User: The target is a CENP-V/GFA domain-containing protein from Mesorhizobium.

Target sequence: MRGRCLCGAIAFEVDGPAQACVVCHCESCRRQCSAPMTTYIGVLDGQWRWLGKPPKVFNSSPGVERTFCDCCGSPLSFRSKNMSGVMHFFAAAMAEPEKFAPTLHVAFEEKLPWLELADGLPTRFGPDYTKG

Starting antibody Fv, numbered sequentially along each chain: VH: EVQLQQSGAELVRPGSSVKISCKGSGYNFAKAIINWVKQRPGQGLEWIGQIDTKNDDTNYNGKFKGKATLTADKSSSTAYMQLSSLTSEDSAVYFCASWYALNGTLAIFWGQGTSVTVSS VL: DIVLTQSPASLTVSLGQRATISCRASESLTFDGKNYLHWYQQKPGQPPKLLIYRGSTLQSGIPARFSGSGSRTDFTLTINPVEADDVATYYCQQYYTSHLTFGGGTKLEIK

Backbone model:
């Protein structure tokens, strides 16, 4: 399955099943995407690759890398040392985003108070869904 | 004013079960995550698990799977924890704590604690 | 599980002095500048009381003589000046993961 930035200069491919699909309310993801919340998929290393030009990398804090297209600005992914072995692609960048329905909310304590979601999904506090 | 009122102390026999209640008031109970914490005499705090009051989703510390069962009743704004197959190791004070998301921050409110004493 | 190691296990200070309590995590509790760690005060027979959230933010109603600092794996609770009402056990607690863990506690006494 494939995703891309807005201009198409950067694409990526995912060969394996997503380990997770989540709604993230954390401030960092909101700022990276300039959005009230984001969705992303977790993919094991070895089951994803970049296509086309490599993305630009921003080290937002020690052990956290966030990628984007330096041609069009599209945010694409993040990874964290605390979530070892997993890349996180923003699900809205996938060619068929409707196939990546989230199953979990994370960093729910950081949700904007005016955002109302009626999905009934489980909620978790804190950013790291991989250890719980 | 936010309040969590827990049920009273329990004196029970080994092998039995006990059900502790935690009633919330003064906030939107249906938007809370209720955490349960164990504290044995003279010891620290140990997380048992949590329940999302909106959809009854639970997440347990593996040490307490099979020991603790968490439920909630939105209509009465009450969370419950049942402890089964009680032994002397289960004698402790048990706290509920409501974790409630508020304006991009986390509000945490604690119940007063419920003492459970398992004796023969 | 993320292990939290508090030091010292007990601390005796004079009234008006500075008390410093350390919490060290087995993994970083910092994600993009936010610290996923709380500090609690607990007196005998009472529930824990939230003092500091997110490593350094003072909870409403808590005196300014309490402060929190640190990041990543090393966090500090400072009480300055220590008052008689501060005799208690202090716990750090992480919520970086959904499996919450607590430090072992630090008992503060006044000499």
């Amino acid at each position: 399955m494939r995703g891309r930035c807005l201009c198409g200069a950067i694409a990526f491919e995912v060969d394996g099943p997503a380990q997770a699909c989540v709604v993230c309310h954390c401030e960092s993801c909101r700022r990276q995407c300039s959005a009230p919340m984001t969705t992303y998929i977790g993919v094991l290393d070895g089951q994803w690759r970049w296509l086309g030009k490599p993305p630009k990398v921003f080290n937002s804090s020690p052990g956290v890398e966030r990628t984007f297209c330096d041609c069009c600005g599209s945010p694409l992914s993040f990874r964290s040392k605390n979530m070892s072995g997993v890349m996180h692609f923003f699900a809205a960048a996938m060619a068929e985003p409707e196939k990546f329905a989230p199953t979990l909310h994370v960093a729910f304590e950081e949700k904007l108070p005016w955002l109302e979601l009626a999905d009934g999904l489980p909620t978790r506090f804190g950013p790291d869904y991989t250890k719980g | 004013e936010v309040q969590l009122q827990q049920s009273g102390a329990e004196l029970v026999r080994p092998g039995s079960s006990v059900k502790i209640s935690c009633k919330g008031s003064g906030y939107n109970f249906a938007k809370a995550i209720i955490n349960w914490v164990k504290q044995r005499p003279g010891q620290g705090l140990e997380w048992i698990g949590q329940i999302d009051t909106k959809n009854d989703d639970t997440n347990y510390n593996g040490k307490f799977k099979g020991k603790a069962t968490l439920t909630a009743d939105k209509s009465s704004s009450t969370a419950y924890m049942q402890l089964s197959s009680l032994t002397s190791e289960d004698s402790a004070v048990y706290f509920c704590a409501s974790w409630y998301a508020l304006n991009g921050t986390l509000a945490i409110f604690w119940g007063q604690g419920t003492s459970v004493t398992v004796s023969s | 599980d993320i292990v939290l190691t508090q030091s010292p296990a007990s601390l005796t200070v004079s009234l008006g002095q500075r008390a410093t309590i350390s919490c060290r995590a087995s993994e970083s509790l910092t994600f993009d500048g936010k610290n996923y760690l709380h500090w609690y005060q607990q007196k005998p027979g009472q529930p824990p009381k939230l003092l500091i959230y997110r490593g350094s933010t003072l909870q409403s109603g808590i005196p300014a003589r309490f402060s929190g600092s640190g990041s990543r794996t090393d966090f500090t609770l400072t009480i300055n000046p220590v008052e008689a009402d501060d005799v208690a056990t202090y716990y750090c607690q992480q919520y970086y993961t959904s499996h919450l863990t607590f430090g072992g506690g630090t008992k503060l006494e006044i000499k």

Advisor: All structures and binding outcomes here are computed predictions, not assay results.

User: What happens with heavy-chain Gly104 to Thr and light-chain Phe31 to Tyr?

Advisor: The pair is computed to be neutral, so the starting design remains the current lead. Thr104 rests against target Glu110 and Leu112, where glycine only grazes the surface. Position 31 trades packing on target Phe78 for a hydrogen bond to Arg66, without net benefit.

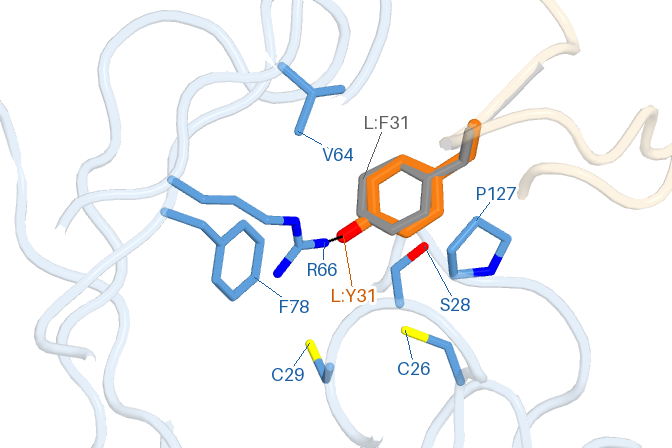
Light-chain Phe31 to Tyr near target Val64, Arg66 and Phe78, with the old side chain gray, the new orange and the target blue. The close-ups each come from a single predicted structure, whose polar contacts are dashed; a bond that most other predictions lack is treated as absent in the text.

User: And light-chain Thr97 to Asn with His99 to Thr?

Advisor: These are also computed to be neutral and are dropped. Asn97 preserves contact with target Asp128 and Lys131, while Thr99 largely gives up histidine's packing against target Gly132.

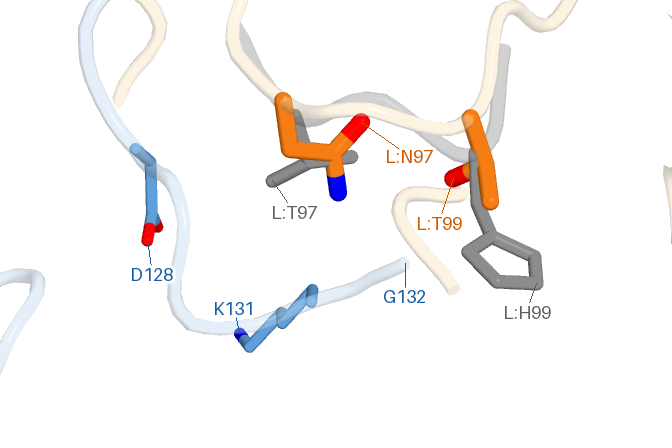
Light-chain Thr97 to Asn and His99 to Thr near target Asp128, Lys131 and Gly132.

User: What about light-chain Tyr95 to Leu?

Advisor: Predicted binding is essentially unchanged, so tyrosine stays. Leucine loses target Glu109 but still meets Phe125, suggesting that a nonaromatic hydrophobic side chain suffices.

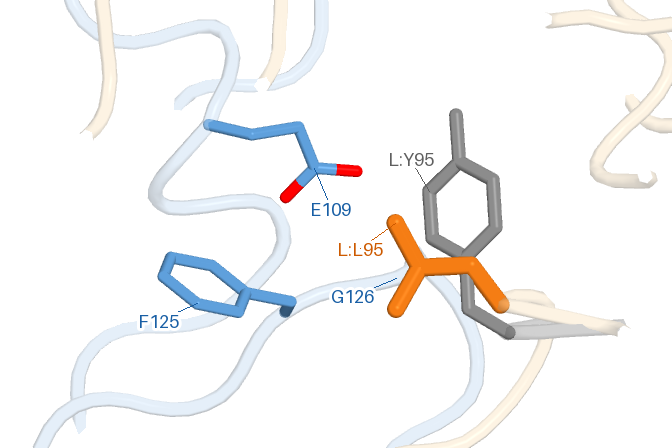
Light-chain Tyr95 to Leu near target Glu109 and Phe125.

User: How do heavy-chain Gly104 to Tyr and Leu106 to Phe fare?

Advisor: They are computed to be strongly unfavorable and are discarded. Leu106 lies against target Glu109 and Phe125, whereas the variant cannot be placed reliably. Two added rings may crowd this loop, though neither can be blamed alone.

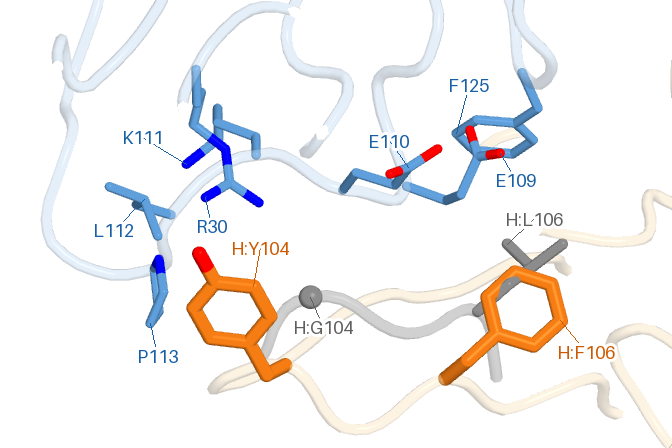
Heavy-chain Gly104 to Tyr and Leu106 to Phe, overlaid on the earlier pose near target Glu109 and Phe125.

User: And heavy-chain Ala101 to Lys?

Advisor: This change is computed to be strongly unfavorable, so alanine stays. Its methyl group nestles against target Phe108 and Glu109. With lysine the pose becomes uncertain, perhaps because a long side chain cannot fit despite the nearby negative charge.

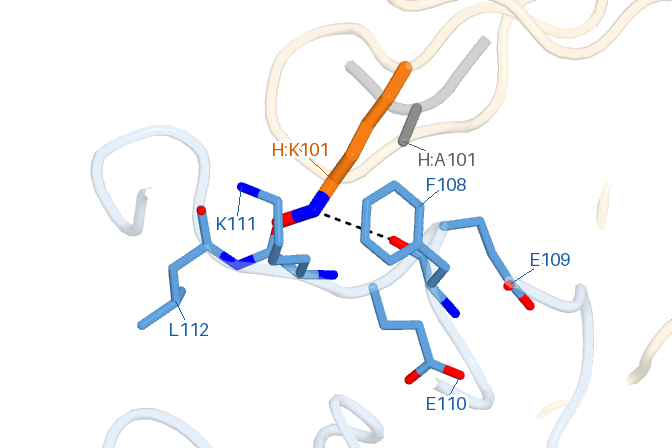
Heavy-chain Ala101 to Lys near target Phe108 and Glu109.

User: What about light-chain Tyr36 to Asp with Arg54 to Trp?

Advisor: The round is computed to be unfavorable, and neither is kept. Tyr36 hydrogen-bonds to target Glu110 and contacts Gly126 and Pro127, while Arg54 skirts target Glu109 and Glu110. The variant has no dependable pose; adding negative charge and removing positive charge beside these glutamates plausibly causes repulsion.

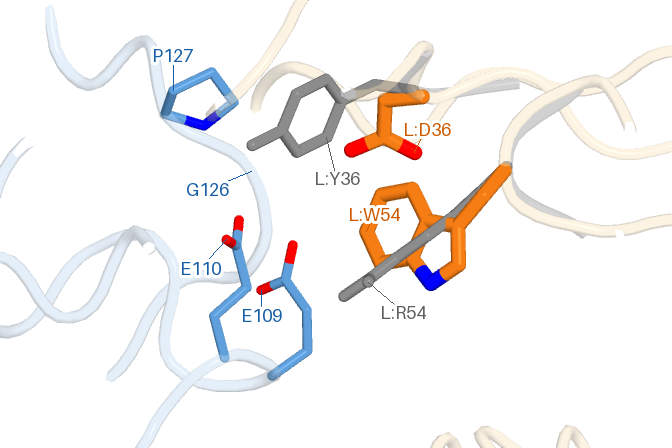
Light-chain Tyr36 to Asp and Arg54 to Trp, overlaid on the earlier pose near target Glu109 and Glu110.

User: And heavy-chain Asn55 to Ser?

Advisor: Serine is computed to be favorable and enters the current lead. Hydrogen bonds to the backbone of target Gly120 and Leu121 give way to packing against Pro122, and heavy-chain Asn59 gains contact with target Gly132. A compact fit may matter more than those bonds.

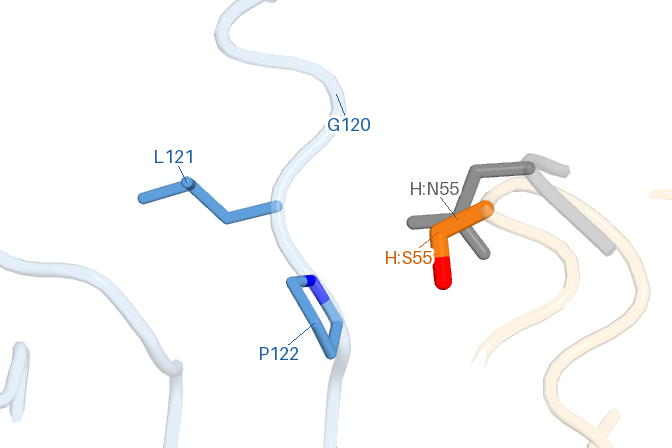
Heavy-chain Asn55 to Ser near target Gly120, Leu121 and Pro122.

User: What does heavy-chain Asn59 to Pro do?

Advisor: It is computed to be neutral, and asparagine stays. Proline only brushes target Arg124 and loses the Gly132 contact, which therefore seems dispensable.

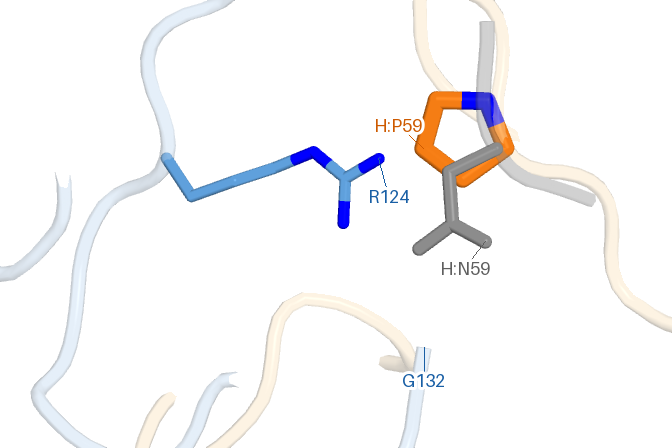
Heavy-chain Asn59 to Pro near target Arg124 and Gly132.

User: And heavy-chain Tyr100 to Thr with light-chain Tyr96 to Trp?

Advisor: Together they are computed to be neutral, leaving the current lead unchanged. Position 100 hardly reaches target Phe125 either way. Trp96 adds contact with target Met83 and another hydrogen bond to Asp128, but packing is lost elsewhere.

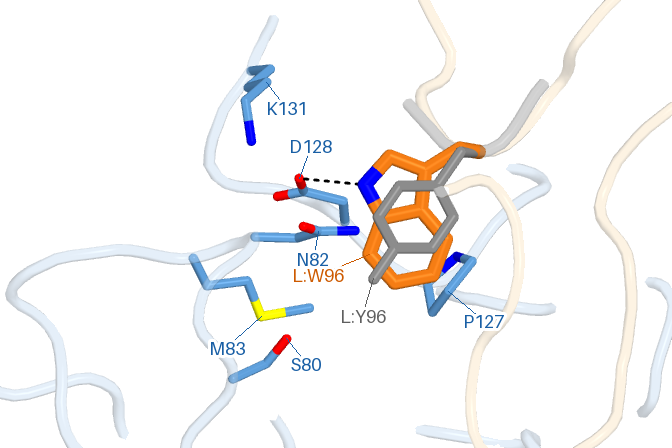
Light-chain Tyr96 to Trp near target Asn82, Met83 and Asp128.

User: What about light-chain Tyr95 to Phe and Leu100 to Ile?

Advisor: The computed effect is neutral, so neither carries forward. Both rings meet target Phe125 and Gly126, suggesting the hydroxyl is unnecessary. Neither residue at position 100 steadily contacts the target.

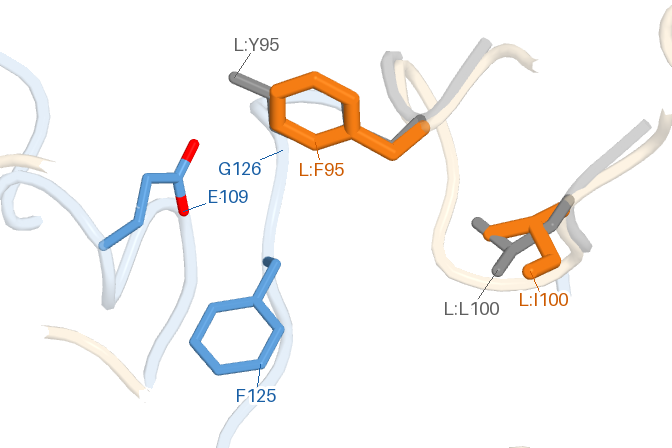
Light-chain Tyr95 to Phe and Leu100 to Ile, with target Phe125 and Gly126.

User: How does heavy-chain Ser55 to Met fare?

Advisor: Methionine is computed to be unfavorable, so serine remains. Packing shifts from target Pro122 to Gly120. With asparagine also trailing serine, this site appears to prefer a small side chain.

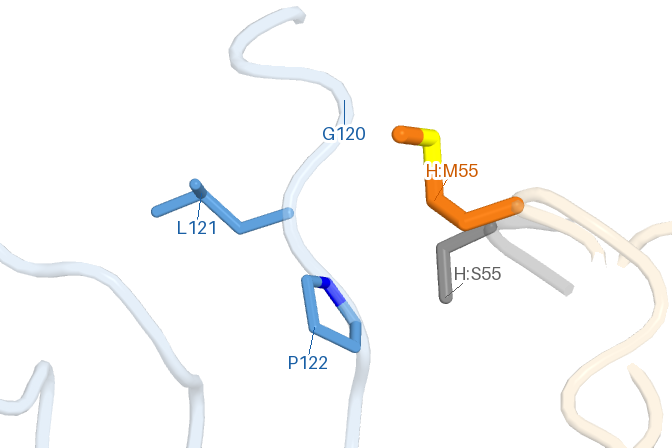
Heavy-chain Ser55 to Met near target Gly120 and Pro122.

User: And light-chain Phe31 to Leu?

Advisor: This is computed to be favorable and joins the current lead. Leucine retains target Val64 and Pro127 but loses Phe78. Elsewhere, heavy-chain Asp57 gains a salt bridge to target Lys131, and light-chain Ser98 a hydrogen bond to target Thr130. Being smaller than phenylalanine or tyrosine, leucine may let the interface settle better.

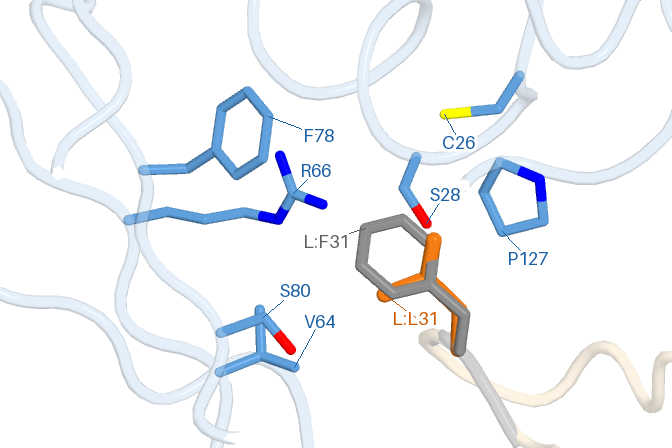
Light-chain Phe31 to Leu near target Val64, Phe78 and Pro127.

User: What about light-chain Glu27 to Thr with Asp32 to Leu?

Advisor: The combination is computed to be unfavorable and is rejected. Position 27 only skims target Asn82 either way. Asp32 hydrogen-bonds to target Ser28, Ser60 and Ser61 and pairs with Arg66. Leucine touches target Ser28 and Val64 but makes only a backbone hydrogen bond, so the lost polar network is the likelier cause.

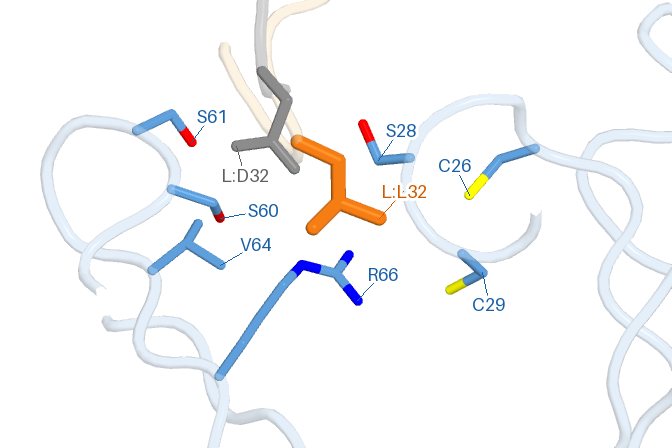
Light-chain Asp32 to Leu near target Ser28, Ser60, Ser61 and Arg66.

User: And heavy-chain Ile33 to Asn with Tyr100 to Arg?

Advisor: The pair is computed to be favorable, and both carry forward. Asn33 preserves isoleucine's contact with target Phe125 and adds hydrogen bonds to the backbone and side chain of Thr123. Arg100, like tyrosine, scarcely reaches target Phe125. The new bonds could explain the gain, but neither change is tested alone.

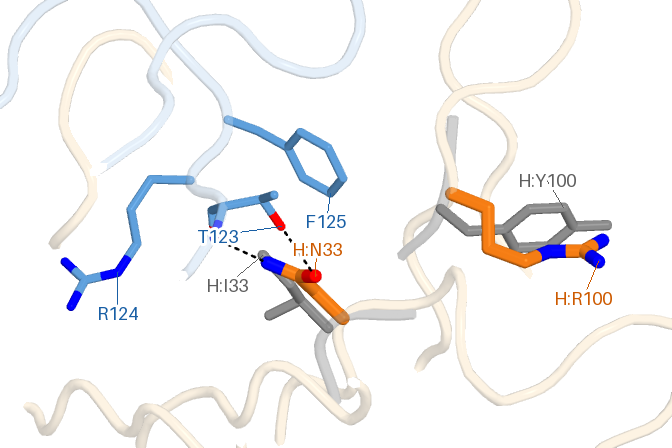
Heavy-chain Ile33 to Asn and Tyr100 to Arg near target Thr123 and Phe125.

User: How about heavy-chain Gly104 to Gln and light-chain Leu29 to Val?

Advisor: This round is computed to be favorable and becomes the current lead. Gln104 lies against target Pro113, which glycine only grazes, and light-chain Ser98 gains a backbone hydrogen bond with target Lys131. Position 29 has no lasting target contact before or after. Glutamine's reach may help, though valine could contribute indirectly.

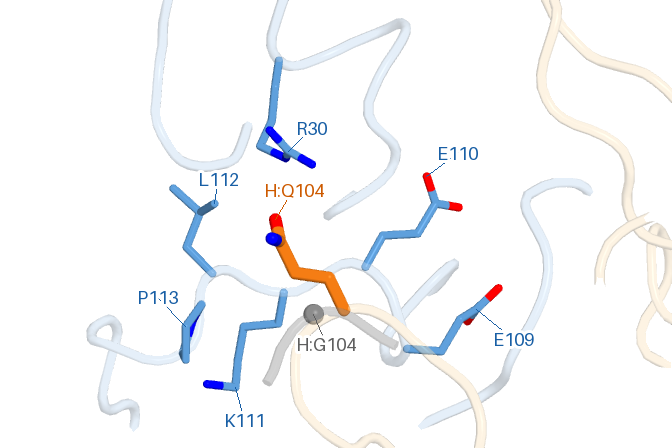
Heavy-chain Gly104 to Gln near target Leu112 and Pro113.

User: And heavy-chain Thr53 to Val with light-chain Gln59 to Glu?

Advisor: They are computed to be neutral and are left out. Neither position consistently touches the target in either form.

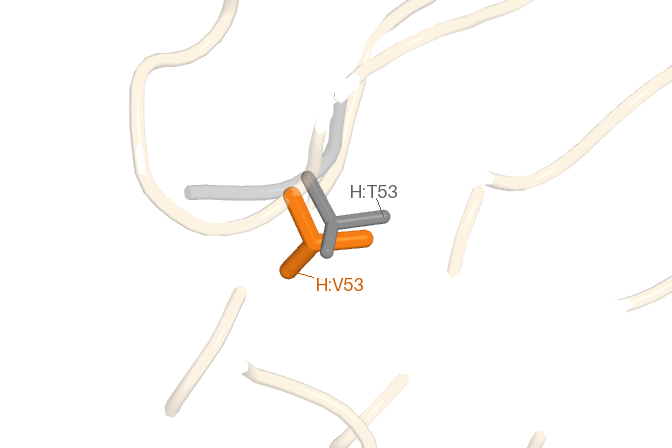
Heavy-chain Thr53 to Val, with no target residue close enough to draw.

User: What does heavy-chain Asp52 to Val do?

Advisor: Valine is computed to be strongly unfavorable, so aspartate stays. Asp52 hydrogen-bonds to the backbone and side chain of target Thr123. Valine's side chain cannot, which may explain why no reliable pose emerges.

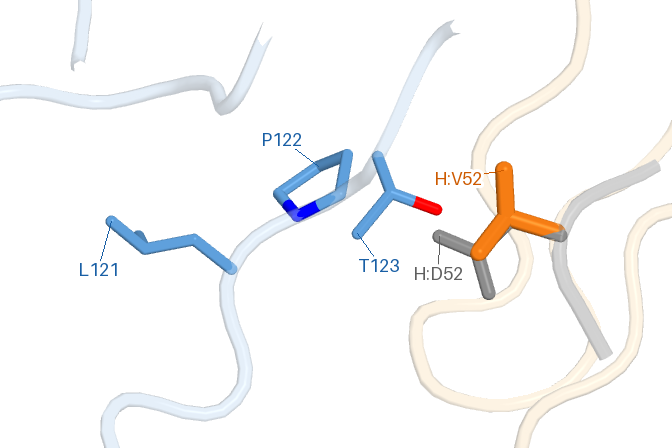
Heavy-chain Asp52 to Val, overlaid on the earlier pose near target Pro122 and Thr123.

User: Which design is best overall?

Advisor: It combines heavy-chain Ile33 to Asn, Asn55 to Ser, Tyr100 to Arg and Gly104 to Gln with light-chain Leu29 to Val and Phe31 to Leu. Its predicted binding is far better than the starting design's, with a confidently modelled interface.

Its sequence: VH: EVQLQQSGAELVRPGSSVKISCKGSGYNFAKANINWVKQRPGQGLEWIGQIDTKSDDTNYNGKFKGKATLTADKSSSTAYMQLSSLTSEDSAVYFCASWRALNQTLAIFWGQGTSVTVSS VL: DIVLTQSPASLTVSLGQRATISCRASESVTLDGKNYLHWYQQKPGQPPKLLIYRGSTLQSGIPARFSGSGSRTDFTLTINPVEADDVATYYCQQYYTSHLTFGGGTKLEIK

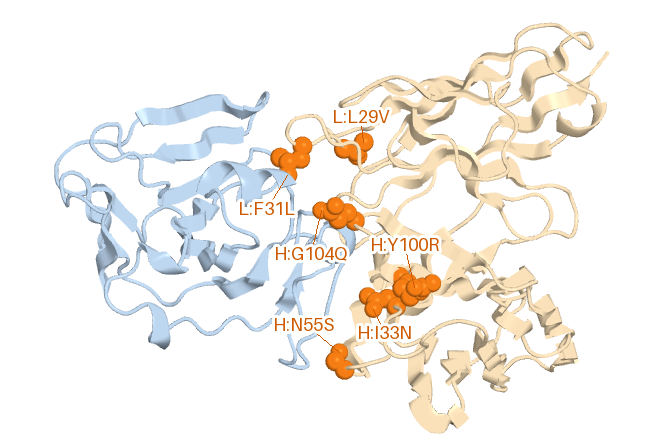
The final complex, with the target pale blue, the binder pale orange and changed side chains as orange spheres.

User: What does this target want from a binder?

Advisor: On the heavy chain, the predictions favor Asp52 and probably Asn33 as hydrogen-bond partners for target Thr123, with small residues at 55 and 101. Heavy-chain Trp99 and Leu106 supply hydrophobic packing against target Phe125, and Gln104 may help by reaching target Pro113.

On the light chain, they favor leucine over an aromatic ring at 31, Asp32 facing the target's serines and Arg66, and Tyr36 beside target Glu110. Light-chain position 95 tolerates several hydrophobic residues, and 96 takes tyrosine or tryptophan.

They argue against valine at heavy-chain 52 and long side chains at 55 or 101. Paired changes also caution against aromatic rings at both heavy-chain 104 and 106, a nonpolar residue at light-chain 32, and added negative charge near target Glu109 and Glu110.